A tyrosine on a loop marks this site on acetyl-CoA carboxylase, alongside a set of strands that mix hydrophobic and polar side chains. The binder is a 72-residue minibinder with three helices.

Target sequence: MNSDKEAALINERIDASFKRLPNTRYQINVVFNHYSKDFNFLMYVAHPKKRSRSIPLHTVETDDLVYLESLIKRIKAHTQLTITYTGFVGEKWPSDLQPIQKTSAVGDDTQYLKEKKRGN

Starting binder: SEKELRRVISELKQKLKEAELEGIKSIKEYKKRAQKILDDFISNNYLDMTIVAALFTVVGIAIVALKKKLEQ

Computed backbone of the complex, before any changes:
Amino acid sequence: MNSDKEAALINERIDASFKRLPNTRYQINVVFNHYSKDFNFLMYVAHPKKRSRSIPLHTVETDDLVYLESLIKRIKAHTQLTITYTGFVGEKWPSDLQPIQKTSAVGDDTQYLKEKKRGN
Amino acid sequence: SEKELRRVISELKQKLKEAELEGIKSIKEYKKRAQKILDDFISNNYLDMTIVAALFTVVGIAIVALKKKLEQ
Repeated sequence: MNSDKEAALINERIDASFKRLPNTRYQINVVFNHYSKDFNFLMYVAHPKKRSRSIPLHTVETDDLVYLESLIKRIKAHTQLTITYTGFVGEKWPSDLQPIQKTSAVGDDTQYLKEKKRGN
Repeated sequence: SEKELRRVISELKQKLKEAELEGIKSIKEYKKRAQKILDDFISNNYLDMTIVAALFTVVGIAIVALKKKLEQ
């Protein structure tokens, strides 16, 4: 599947999940699974009176950061929701070599990332 | 909480073990099955982002473990 078609699918599912409920924070979370070599897109939904939940949107079956960057550009052109990244410690955007993730998050266990300290 | 994280991980591991016992011999098929199990699990539970991230690690480890078994 090319990046245009995958971005369109993700954008469709963003729209389906973004219910715009009152007192509810929506954001997109992209999880890099270094074991299965894929990028997992989820809608994170937080409400002060309910427990947070995540809605799986799509799994992109590649670890190619150039491909991911092209997807993210198309998604950012579609939505104004914040995009957060998990599992990208030490990874950099190919276009400008800026860090993808600014801080560590759960799932960024240094044991799992030790053998791959540089982004590809 | 840490207690909830352990419970959630245990539940997911049980589902992944049940899928492994179905006799799936293709890592490609197991990845699809495991991903569906994870997606359904996330959708059916109220899990914060921290717990969700940990569950991807659990699934990834299970996939690698099965891959190693199939290569032996």

Nothing here is measured: the structures are predicted, and each verdict on binding is a computed judgment of the modelled interface. Every mutant is made from the current lead, the best design so far, and compared with it. Residues belong to the binder unless marked as the target's.

## K25G and I61K

Problem: What happens when K25G, in a loop, accompanies I61K in helix 3?

Solution: The pair is predicted to improve binding and becomes the current lead. Position 25 has no lasting target contact either way, while K61 rests against target Y35 as isoleucine does, probably through its hydrocarbon stem. These contacts don't explain the gain, and neither change can be credited alone.

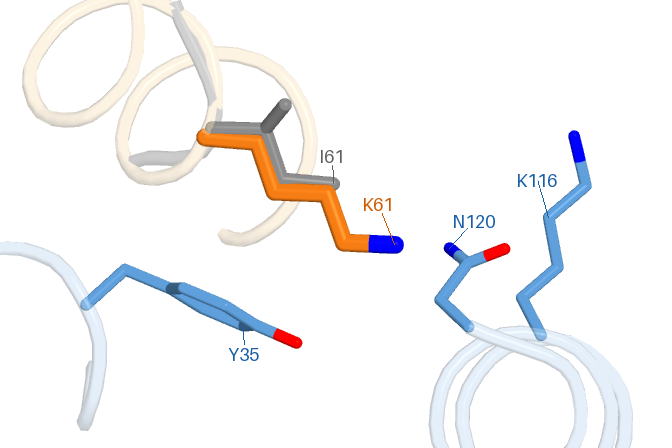
I61K near target Y35, K116 and N120, with the old binder laid onto the new pose, the old side chain gray, the new one orange and target residues blue. The close-ups each come from a single predicted structure, whose polar contacts are dashed; the text follows the consensus of the predictions, so the two can differ.

## G60H

Problem: How does G60H, in helix 3, fare?

Solution: It is predicted to impair binding severely and is dropped. G60 grazes target N33, Y35 and S36, whereas the histidine mutant cannot be placed reliably. The helix probably lies too close to the target here to fit a ring.

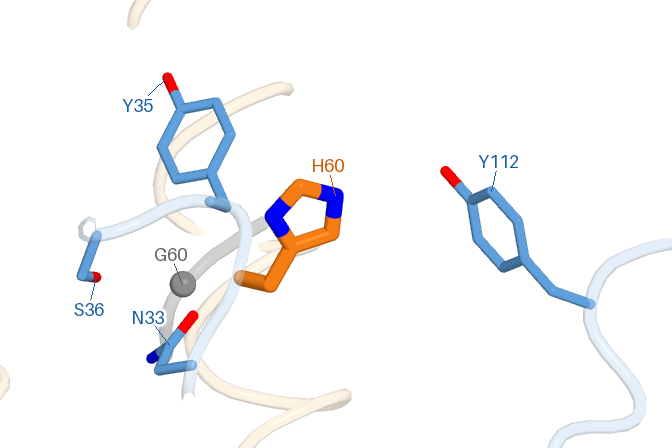
G60H with target N33, Y35, S36 and Y112.

## Y46H

Problem: What does the loop change Y46H do?

Solution: Predicted binding holds steady, so the current lead keeps tyrosine. Both rings lie against target R51 and R53. Histidine adds a backbone hydrogen bond to target R51, while S43 loses one to target R53. Either flat ring seems to suit these arginines.

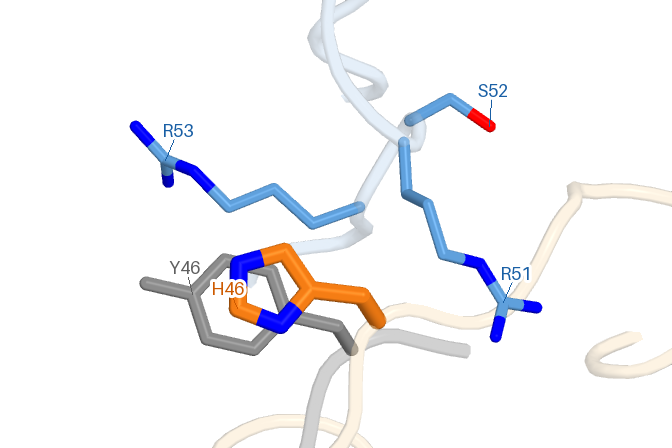
Y46H with target R51, S52 and R53.

## I42S and T50R

Problem: What comes of I42S in helix 2 with T50R in helix 3?

Solution: Together they are predicted to impair binding greatly, and neither is kept. I42 nestles against target L42, S54 and P56, but serine only brushes target S54. New packing of R50 against target V106, and V52 against target L42, fails to compensate. Lost hydrophobic contact is a plausible cause, though the arginine may contribute.

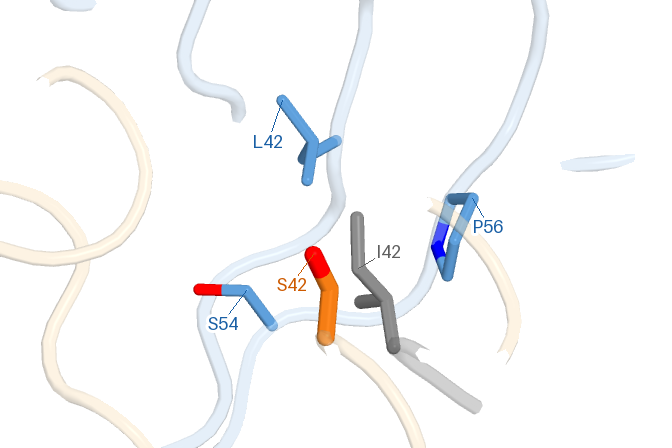
I42S with target L42, S54 and P56.

## F56W and I63V

Problem: How do F56W and I63V, both in helix 3, affect binding?

Solution: A large impairment is predicted, with no reliable placement of the binder, so both are dropped. In the current lead, F56 sits against target V31, N40 and L42 and makes a backbone hydrogen bond to target N33, while I63 skims target S36. Tryptophan may be too bulky, but its effect is not isolated.

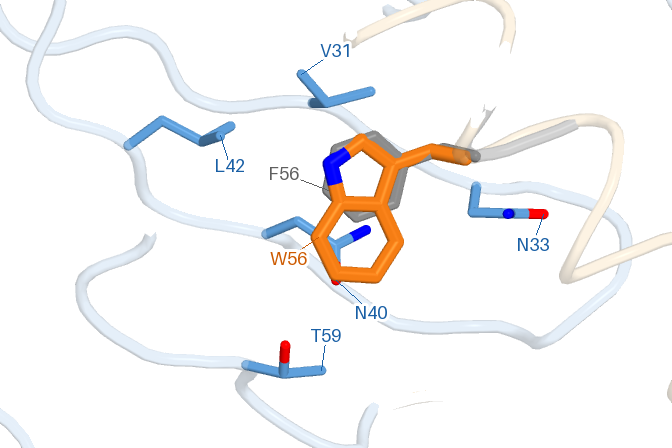
F56W with target V31, N33, N40, L42 and T59.

## A62L

Problem: What is the effect of A62L in helix 3?

Solution: This change is predicted to improve binding and joins the current lead. Neither residue holds a contact with the target, although K31 gains a salt bridge to target D38. Leucine may act indirectly, by adjusting how the helices settle together.

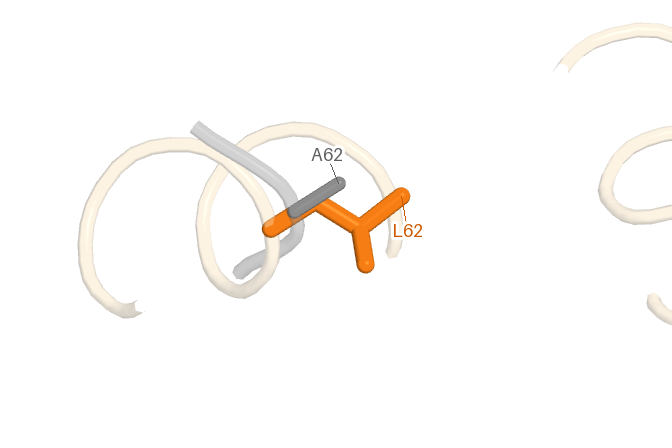
A62L, with no target residue close enough to draw.

## V8A and F56H

Problem: Where do V8A in helix 1 and F56H in helix 3 leave the design?

Solution: Binding is predicted to improve, and both changes carry forward. Position 8 stays off the interface. H56 preserves the packing against target V31, N40 and L42 and the backbone hydrogen bond to target N33, while E4 loses its salt bridge to target R51. A compact polar ring may suit this partly polar patch, but either change could be responsible.

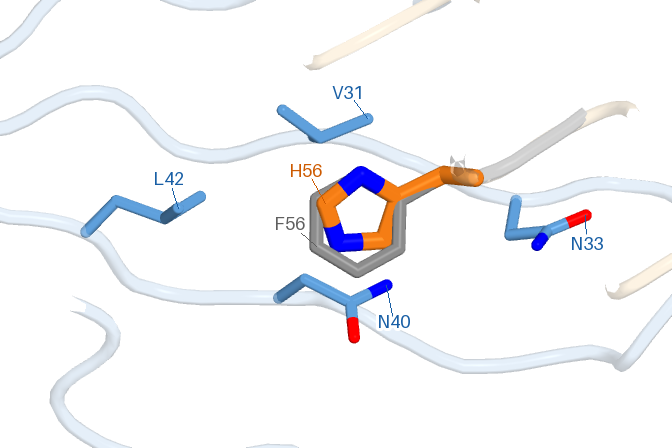
F56H with target V31, N33, N40 and L42.

## M49V

Problem: What follows from M49V in helix 3?

Solution: Binding is predicted to stay much the same, and methionine remains. M49 reaches target N29 and Y44, whereas the shorter valine meets only the latter. L47 also loses its backbone hydrogen bond with target S52, apparently at little cost.

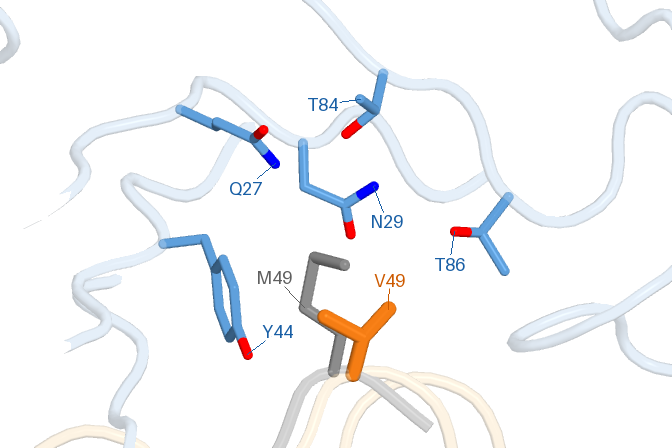
M49V with target Q27, N29, Y44, T84 and T86.

## D39Y and M49V

Problem: What if D39Y, in helix 2, accompanies M49V?

Solution: The combination is predicted to impair binding and is set aside. Y39 retains the contact with target P56 and adds hydrogen bonds to target T59, while V49 touches target N29 and Y44. K61 gains a salt bridge to target E115, but Q35 stops packing against target T59. Since M49V alone is neutral, D39Y is the likelier cause, perhaps by crowding Q35.

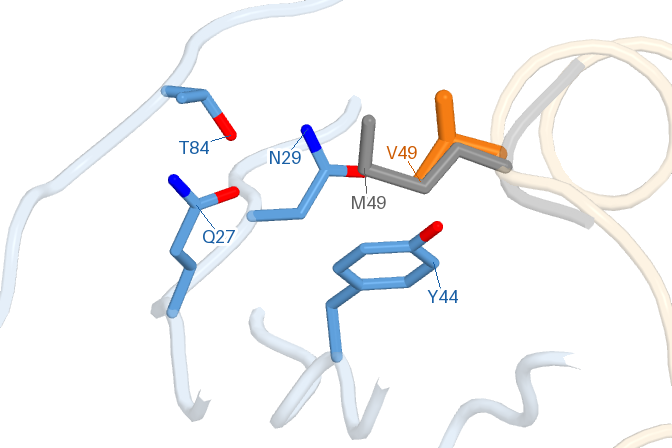
M49V with target Q27, N29, Y44 and T84.

## L47F

Problem: How does the design respond to the loop change L47F?

Solution: Little difference in binding is predicted, so leucine stays. Its backbone-to-backbone hydrogen bond with target S52 gives way to glancing contacts with target Y44, S52, R53 and S54. E4 regains its salt bridge to target R51, which may offset any loss.

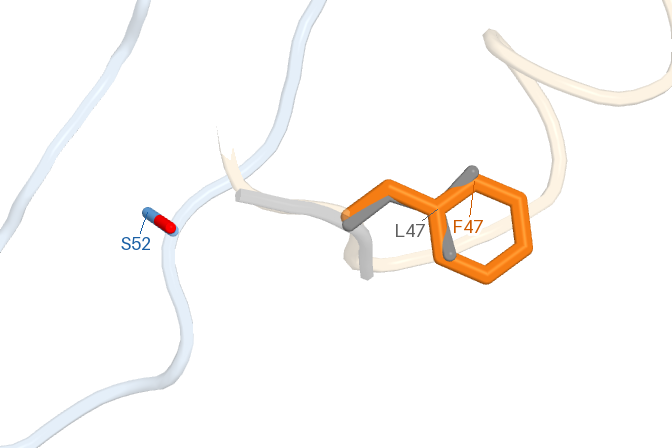
L47F beside target S52.

## L47R

Problem: What about L47R at the same position?

Solution: Arginine is predicted to impair binding sharply and is rejected. It only grazes target S52, R53 and S54, the backbone hydrogen bond disappears, and Y46 no longer leans on target R51. L47F loses that hydrogen bond too, so a likelier cause is positive charge close to target R51 and R53.

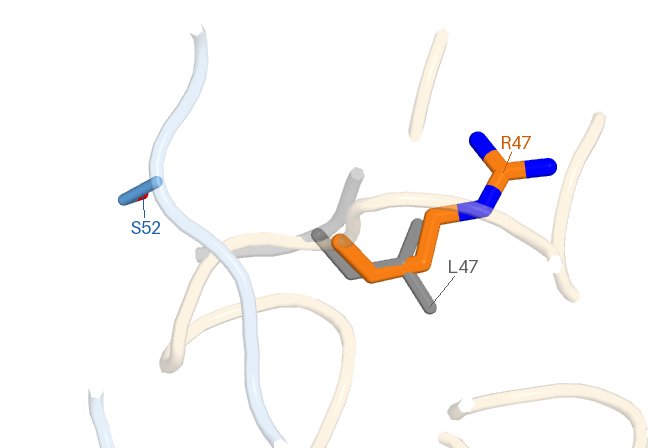
L47R beside target S52.

## D39N

Problem: What does D39N do in helix 2?

Solution: It leaves predicted binding about level and is not adopted. Asparagine meets target P56 as aspartate does, suggesting that the charge is dispensable. Q35 again loses its packing against target T59, so that loss alone is unlikely to explain the D39Y mutant's result.

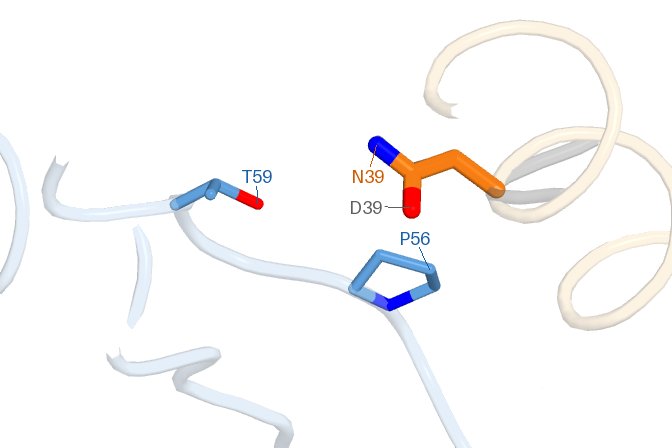
D39N with target P56 and T59.

## G23K

Problem: How does the loop change G23K turn out?

Solution: Predicted binding hardly moves, and glycine is retained. Neither residue steadily touches the target. K31 loses a salt bridge to target E61, with no evident penalty.

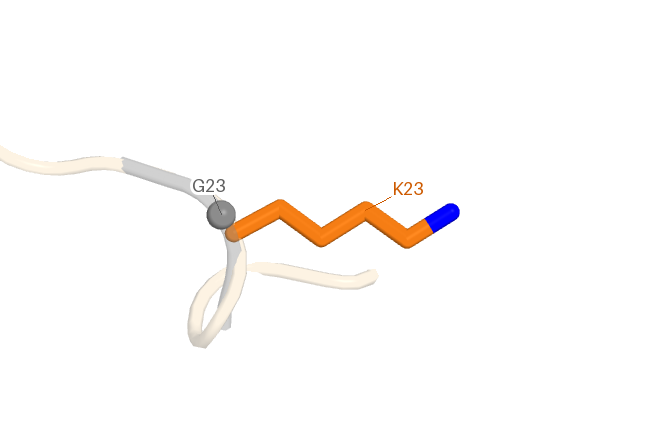
G23K, with no target residue near enough to show.

## I63L

Problem: What results from I63L in helix 3?

Solution: The change is predicted to be roughly neutral for binding, leaving the current lead in place. Leucine settles against target S36, which isoleucine only skims. A small polar serine probably offers little hydrophobic surface to bury.

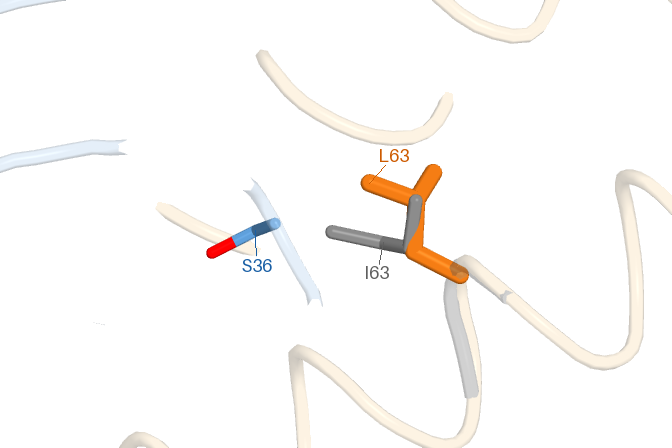
I63L beside target S36.

## E20G and M49P

Problem: How does E20G, in a loop, fare with M49P in helix 3?

Solution: No clear shift in binding is predicted, and neither is kept. Position 20 has no steady target partner. Proline retains the contact with target Y44 but gives up target N29. It often disrupts helices, but is probably tolerated here because it sits near the start of one.

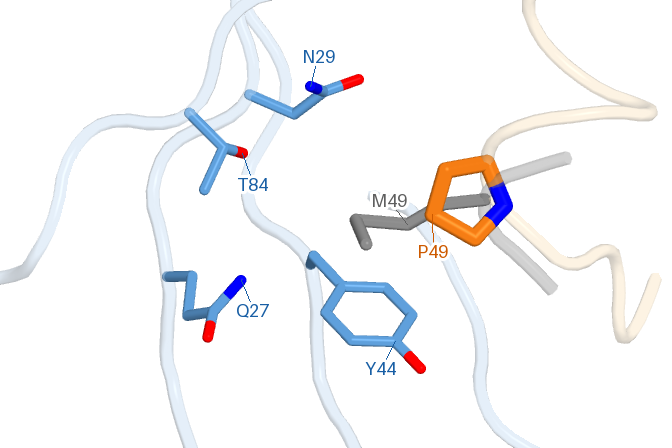
M49P with target Q27, N29, Y44 and T84.

## E20G and K31R

Problem: What happens when E20G is paired with K31R in helix 2?

Solution: Binding is predicted to be essentially unchanged, so the current lead stands. G20 again stays clear of the target. R31 keeps lysine's hydrogen bond to the backbone of target S36 and its salt bridge to target D38. It packs against target S36 and E61, but no longer forms a salt bridge with the latter. Either positive side chain seems to suit this acidic patch.

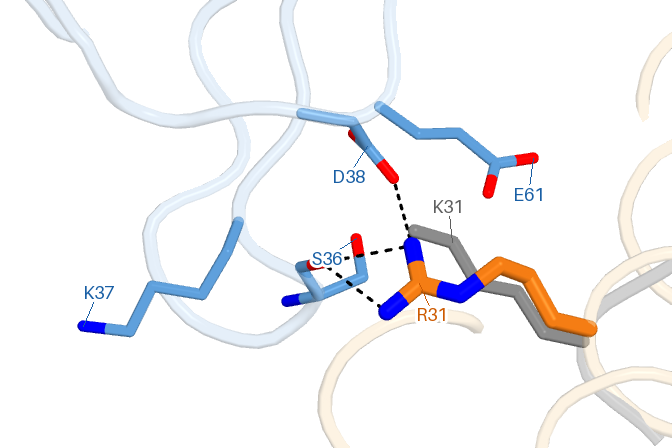
K31R with target S36, K37, D38 and E61.

## The overall best design

The best design carries V8A, K25G, F56H, I61K and A62L. Together they are predicted to improve binding greatly over the start, and the interface is modelled with confidence.

Final binder: SEKELRRAISELKQKLKEAELEGIGSIKEYKKRAQKILDDFISNNYLDMTIVAALHTVVGKLIVALKKKLEQ

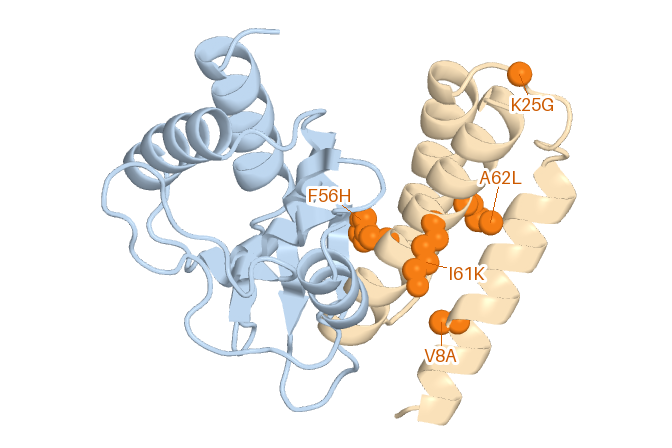
The whole final complex, with the target pale blue, the binder pale orange and side chains that differ from the start as orange spheres.

## What this target wants

Against the target's strands, the predictions favor hydrophobic I42, covering target L42, S54 and P56, and a single ring at 56, histidine in the best design, against target V31, N40 and L42. Near target Y35 they favor glycine at 60, with T57, K61 and V64 packing around the tyrosine.

Elsewhere, the favored designs have a positive side chain at 31 facing target D38 and E61, Q35 hydrogen bonding to target N40 and T59, and a flat ring at 46 against target R51 and R53. Position 47 accepts leucine or phenylalanine, and 49 accepts methionine, valine or proline against target Y44. Leucine is preferred to alanine at 62, despite making no steady target contact.

The predictions disfavor histidine at 60 and arginine at 47. They also argue against tyrosine at 39, serine at 42 and tryptophan at 56, though less firmly, because each appears only alongside another change.